Q: What chemical problem does this site on the Filament induced by cAMP protein from Candidatus Uhrbacteria pose?

A: A binder has to cover greasy side chains on helices and a neighbouring loop, while accommodating the acidic and small polar groups among them. All structures and binding outcomes here come from computation, not measurement.

Q: The target sequence is: MEKFRGFETQNQEATENRERRAEVLLRFLNTAKNIEPFHGEKFEAIFSNEEHKRDFIENLSVEEFSQLLNGLNGVLRDKKKENWKMDGETVALESMFMGTGYVPPRQEDKPDLLAEVLETAKTMSQEGKNMEDIAMLVSSSLNAIHPYLDANGRTSRMIYLLLRSCVKQELID

The starting design, a 77-residue minibinder, is: MFEGLSKRDREIAKFLEYLAKKYGVDAEEVIEDFFDNYDESLSIVDNIKKVISKFSGKKLTRAEILAAFYLFRLEQQ

Backbone model:
Amino acid sequence: MEKFRGFETQNQEATENRERRAEVLLRFLNTAKNIEPFHGEKFEAIFSNEEHKRDFIENLSVEEFSQLLNGLNGVLRDKKKENWKMDGETVALESMFMGTGYVPPRQEDKPDLLAEVLETAKTMSQEGKNMEDIAMLVSSSLNAIHPYLDANGRTSRMIYLLLRSCVKQELID
Amino acid sequence: MFEGLSKRDREIAKFLEYLAKKYGVDAEEVIEDFFDNYDESLSIVDNIKKVISKFSGKKLTRAEILAAFYLFRLEQQ
Repeated sequence: MEKFRGFETQNQEATENRERRAEVLLRFLNTAKNIEPFHGEKFEAIFSNEEHKRDFIENLSVEEFSQLLNGLNGVLRDKKKENWKMDGETVALESMFMGTGYVPPRQEDKPDLLAEVLETAKTMSQEGKNMEDIAMLVSSSLNAIHPYLDANGRTSRMIYLLLRSCVKQELID
Repeated sequence: MFEGLSKRDREIAKFLEYLAKKYGVDAEEVIEDFFDNYDESLSIVDNIKKVISKFSGKKLTRAEILAAFYLFRLEQQ
């Protein structure tokens, strides 16, 4: 089945986006240590090992989770650190979910929804669910919540890759 | 049940059917209960969470409903 976002015009962009995503992921990992609560953290080591990822998720606060997502989104959009924030609006998801009439959550409700995403992910991890299922839950719910003005899809895919994949050490170095 | 429904309500019913299959519960009962007992003080996501939780006996989160909705739309394409 063809993905809607993968139509031919965007297939050229998809190839460029894959290369760009790899570059952005490495850039994010190189700058993530400068996100306030993660100062000094060895993200490369954390995201290279499933047990470390589970430990990270299970001990992550809602504030830390938000800052991680904001930083990833900010790097993807080439924003300065002081502008790494949830800047989405209450925009109908009709353009994304064609024909449903679904209205995304109000901007003021999104912090509580992100807290529920994290709590759900923690519960799944504690129950021994595989990392692919956890990554899918986080990525898919983040897309639906739509916390940012732009790059919600790219942000969601990058957090999916971080949670599901083991990042090779040589790419980080 | 789908007769007389708006386009929006038919899409909601399709999503409810998807969820009912996912959680092993009767789609017609879920759909009927959703529309009969819709709570205007709650968001649509909360109303969906309420009915699916009721019939499945699971304590679902809004995150699970939202993730399922995104995946449902991807599968339709």

How do they meet?

A: Mostly through the binder's helix 4, which lies against target helices at L113 to T120 and M136 to I145. Binder helices 1 and 3 touch the target loop around T100 to Y102. Every swap is in the binder, and each candidate is made from, and compared with, the best design so far.

Q: In helix 4, R62 lies against target L113 and E116, with a salt bridge and a backbone hydrogen bond to E116. R73 grazes target F97 and M98. Characterise the predicted outcome of R62N+R73M.

A: Greatly impaired binding, with no reliable pose. Asparagine is short and neutral, so losing the salt bridge is a plausible cause, though the swaps are not separated.

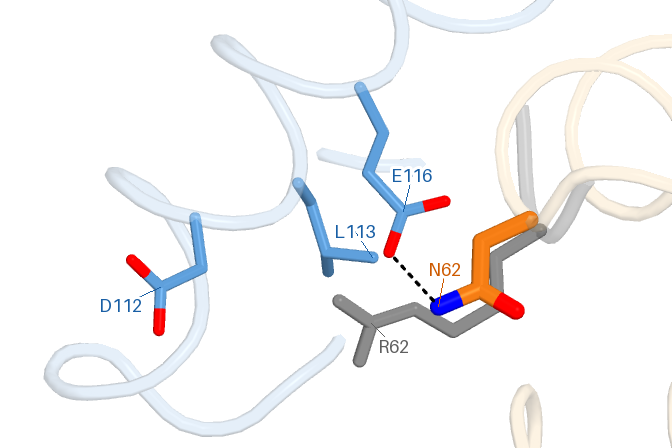
R62N near target D112, L113 and E116, with the old side chain gray, the new one orange and target residues blue. Here and below, any dashes link polar atoms that lie close in one sampled model; the description keeps to bonds found in a majority of the models.

Q: K7V+R62A changes the same arginine along with K7, a helix 1 residue without steady target contact. Is affinity predicted to rise or fall?

A: It is predicted to fall steeply, and the binder finds no dependable placement. Alanine offers neither a charge for target E116 nor a long chain for L113, which again points to the arginine.

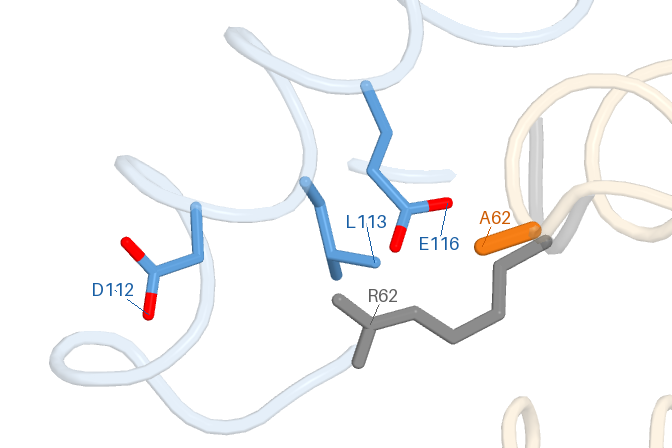
R62A with target D112, L113 and E116.

Q: T61, in the loop before helix 4, hydrogen-bonds to target T120, while helix 4's F69 rests on target F97 and Y102. Would T61L+F69M improve the design?

A: No, it is a major predicted setback, leaving the pose uncertain. Leucine lacks the hydroxyl and methionine the aromatic ring, and either loss could matter.

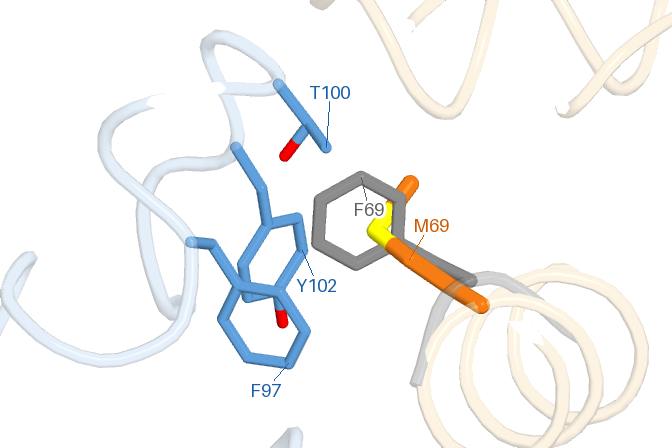
F69M with target F97, T100 and Y102.

Q: L71 in helix 4 touches target M136, and Q77 at the binder's tail makes no lasting contact. True or false: L71F+Q77L weakens modelled binding.

A: True, and by a lot. No convincing complex emerges. A rigid ring may fit poorly where leucine sat, but that is only an inference.

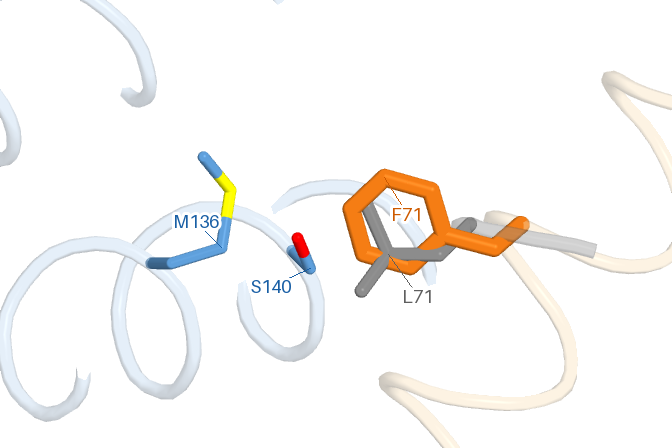
L71F with target M136 and S140.

Q: Y70 lies on target S140 and N143, while Q76, further along helix 4, has no regular partner. What is the predicted outcome of Y70M+Q76M?

A: Impaired binding. M70 keeps those neighbours and adds target A144, M76 stays unengaged, and the pose shifts. Tyrosine may suit this polar patch better than a flexible, greasy chain.

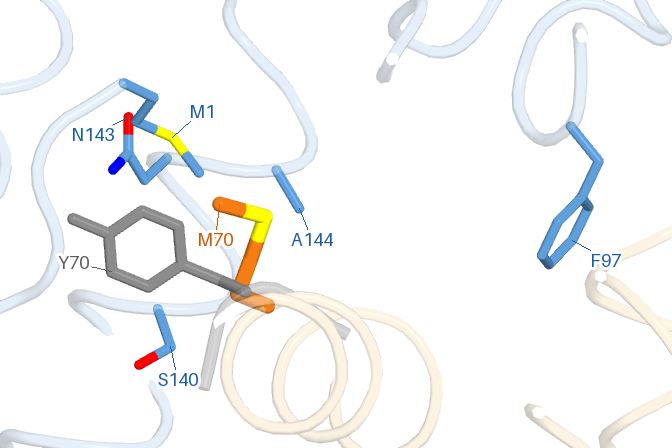
Y70M with target F97, S140, N143 and A144.

Q: In helix 4, L66 nestles against target L113, S141, A144 and I145, and A67 against target L137, S140 and S141. Does L66Y+A67Q gain or lose predicted affinity?

A: It loses heavily, and no trustworthy pose remains. Both side chains grow, so crowding is possible, but this pair cannot show which is responsible.

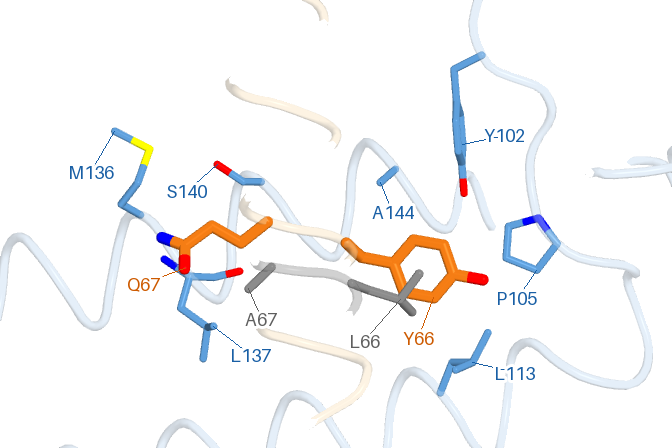
L66Y+A67Q with target Y102, P105, L113, L137, S140 and A144.

Q: Helix 4's E64 rests on target T120, and L71 on target M136. Would E64M+L71I be a step forward?

A: No, the prediction is a long step back, without a settled placement. One swap removes a charge and the other branches close to the helix backbone. There are no dependable contacts to decide between them.

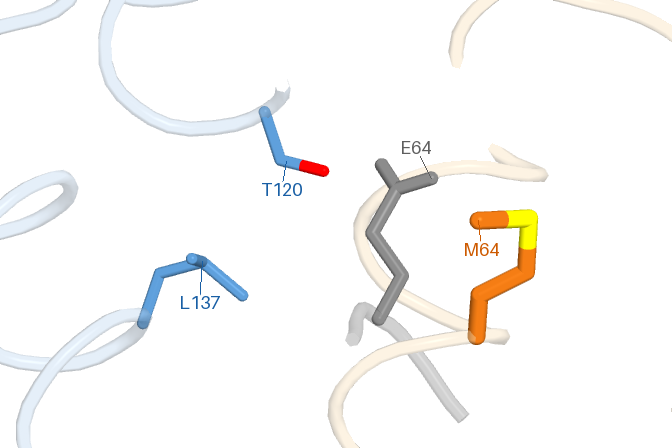
E64M laid onto the earlier design's pose, with target T120 and L137.

Q: L71W+E75V changes that same leucine and E75, a helix 4 residue that stays off the target. True or false: modelled binding weakens.

A: True, sharply, and the docking is unreliable. Phenylalanine, isoleucine and tryptophan at 71 all appear in poorer candidates, suggesting that leucine's shape matters, although each comes with another swap.

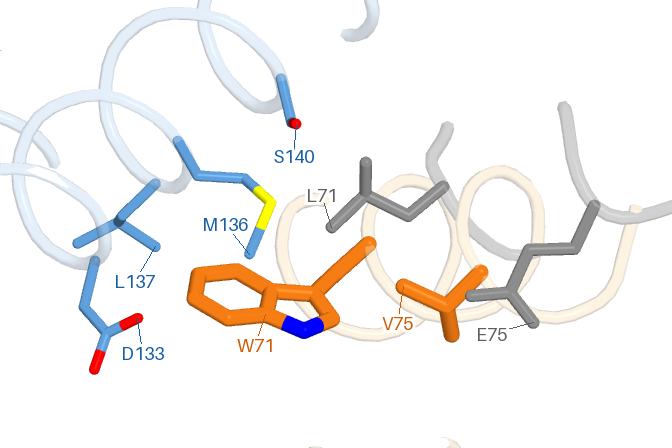
L71W+E75V with target D133, M136, L137 and S140.

Q: I44 in helix 3 touches target Y102, and A63 in helix 4 touches target V117. Characterise the prediction for I44W+A63R.

A: Severely impaired binding, with no credible pose. Arginine brings bulk and charge to a greasy spot that a methyl group occupied, and tryptophan may also crowd the target loop.

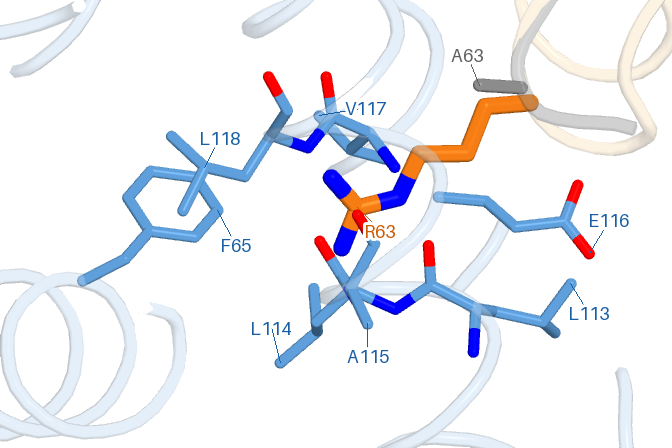
A63R laid onto the earlier design's pose, with target L113, E116, V117 and L118.

Q: A63L+Y70F changes the alanine on target V117 and the tyrosine on target S140 and N143. Which way does predicted affinity move?

A: Far down, and the binder's position is unresolved. Leucine is uncharged, so size may be the trouble at 63. Losing the hydroxyl at 70 could equally contribute.

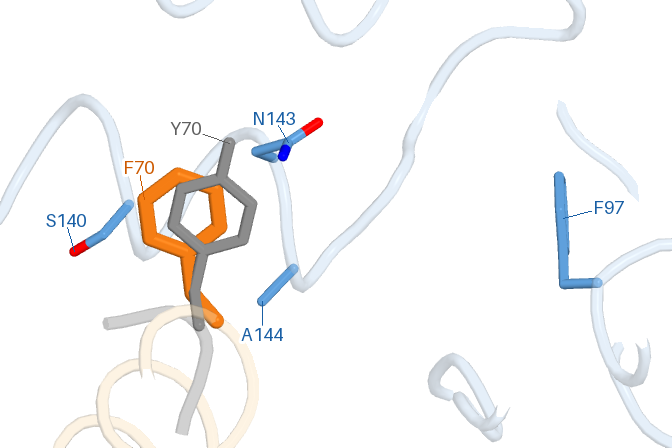
Y70F with target F97, S140, N143 and A144.

Q: L66E+Q76N replaces the leucine against target L113, S141, A144 and I145, plus the unengaged Q76. Would that improve the design?

A: No, it is a large predicted setback, with no firm pose. Burying a carboxylate among mostly nonpolar side chains is probably costly.

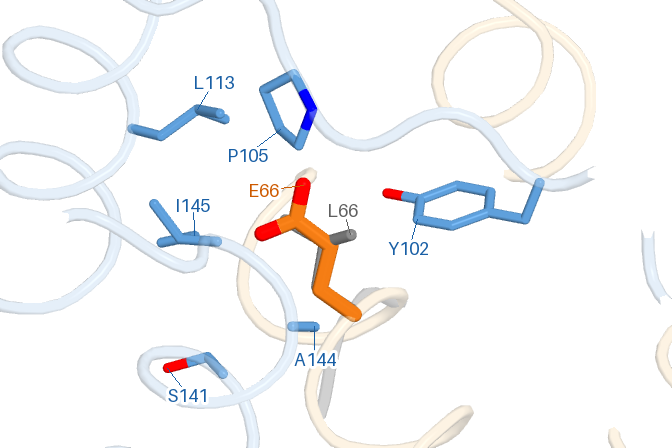
L66E laid onto the earlier design's pose, with target Y102, P105, L113, S141, A144 and I145.

Q: K7 has no steady partner, and E64 lies on target T120. True or false: K7R+E64Y weakens modelled binding.

A: True, it becomes much weaker. R7 brushes target G99, and Y64 keeps target T120 while reaching M124. These added contacts do not explain the decline.

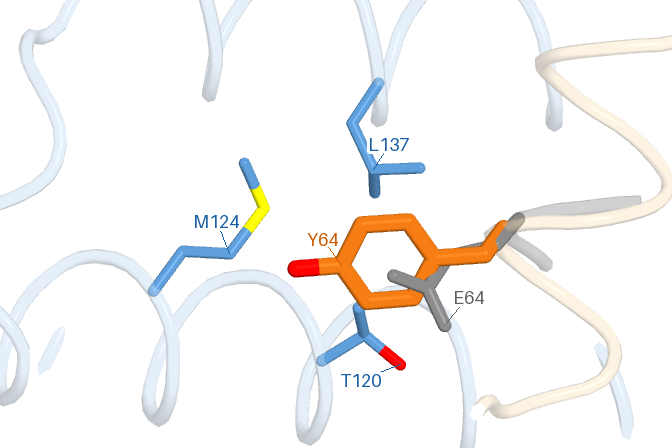
E64Y with target T120, M124 and L137.

Q: I12 in helix 1 makes no steady target contact, and L66 sits against target L113, S141, A144 and I145. What is the predicted outcome of I12M+L66Y?

A: Improved binding, so this becomes the best design so far and both swaps carry forward. M12 just grazes target T100. Y66 keeps target L113, S141 and A144, gives up I145, and reaches Y102 and P105. Its ring plausibly bridges the target's helices and loop, though M12 may contribute. Since tyrosine can fit here, A67Q becomes the likelier problem in the earlier pair.

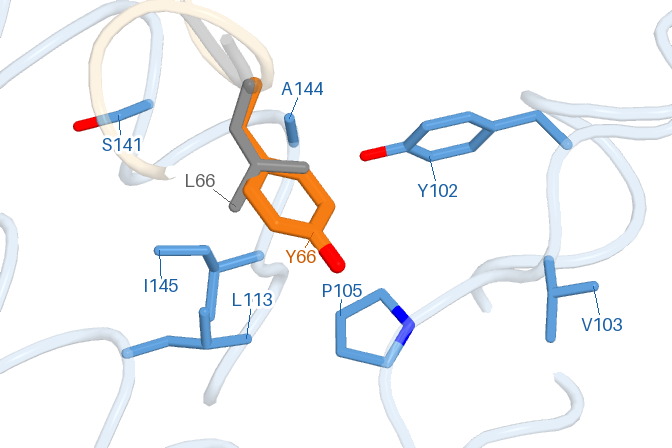
L66Y with target Y102, V103, P105, L113, S141, A144 and I145.

Q: In this design, helix 1's E11 touches target G99 and T100, and R62 retains its hold on target L113 and E116. Does E11S+R62V gain or lose predicted affinity?

A: It loses a great deal. S11 still touches target T100 and hydrogen-bonds to the M98 backbone, and binder Q76 picks up M98. But V62 merely rests on target E116, without the salt bridge, hydrogen bond or L113 contact. Binder F69 also leaves target T100, and binder L71 leaves S140. As with asparagine and alanine, the missing arginine is the likely cause.

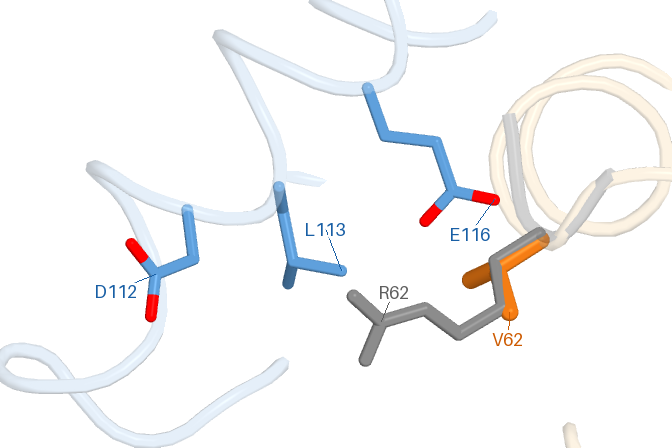
R62V with target D112, L113 and E116.

Q: In helix 4, F72 has no regular target contact, and R73 now lies on target T100. Would F72N+R73M improve on the best design so far?

A: Yes, it is a predicted improvement, and both swaps are kept. N72 skims target T100, while M73 settles against M96, F97 and T100. Binder Y66 gains a hydrogen bond to the target's V103 backbone, and binder F69 reaches G101. Meanwhile binder R8, E11 and A67 let go of target G101, T100 and L137, respectively. Methionine probably suits this greasy patch, though N72 may share the credit. Its earlier poor showing came alongside the loss of R62.

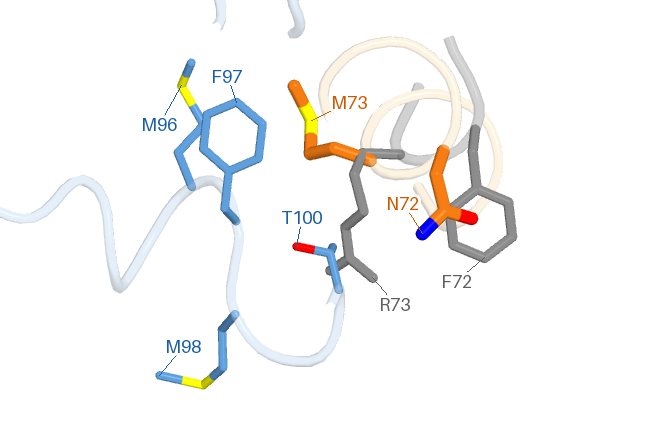
F72N+R73M with target M96, F97, M98 and T100.

Q: A63 still touches target V117, and Y70 still lies on target S140 and N143. True or false: A63N+Y70S weakens modelled binding.

A: True, greatly, and no reliable pose is found. Asparagine is, like arginine and leucine, larger than alanine, while serine keeps a hydroxyl but drops the ring. Either change could be responsible.

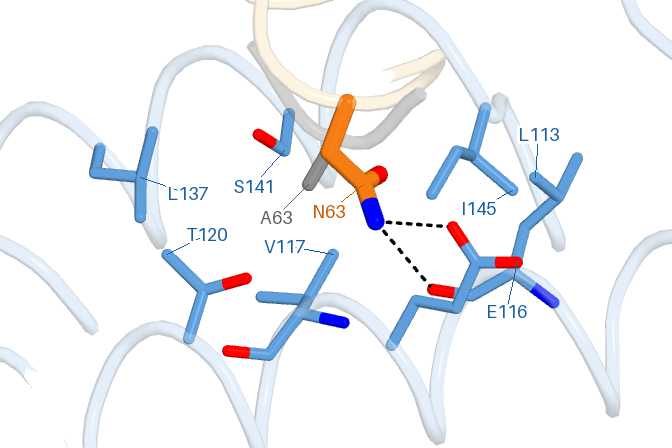
A63N with target L113, E116, V117, T120, L137, S141 and I145.

Q: Which design is best overall?

A: The one carrying I12M+L66Y+F72N+R73M. It is predicted to bind far better than the start, with a confidently modelled interface. Its sequence is: MFEGLSKRDREMAKFLEYLAKKYGVDAEEVIEDFFDNYDESLSIVDNIKKVISKFSGKKLTRAEIYAAFYLNMLEQQ

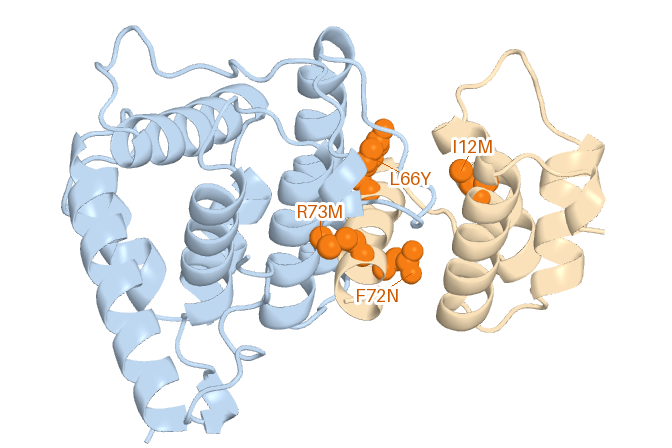
The whole final complex, with the target pale blue, the binder pale orange and side chains that differ from the start as orange spheres.

Q: What does this target want from a binder?

A: The predictions favor a helix with arginine at 62, pairing with target E116 and lying along L113. They favor tyrosine at 66, spanning the target's helices and loop and hydrogen-bonding to the V103 backbone, and methionine at 73 against target M96 and F97. Alanines at 63 and 67 appear to allow a close approach.

They also favor keeping binder T61 and E64 by target T120, F69 on the target loop, Y70 by target S140 and N143, and L71 by S140. Candidates that replace R62, enlarge either alanine, put an acid at 66, or substitute Y70 or L71 all fare worse in the models. Because every swap comes with a partner, these preferences are inferences, best supported where the pattern repeats.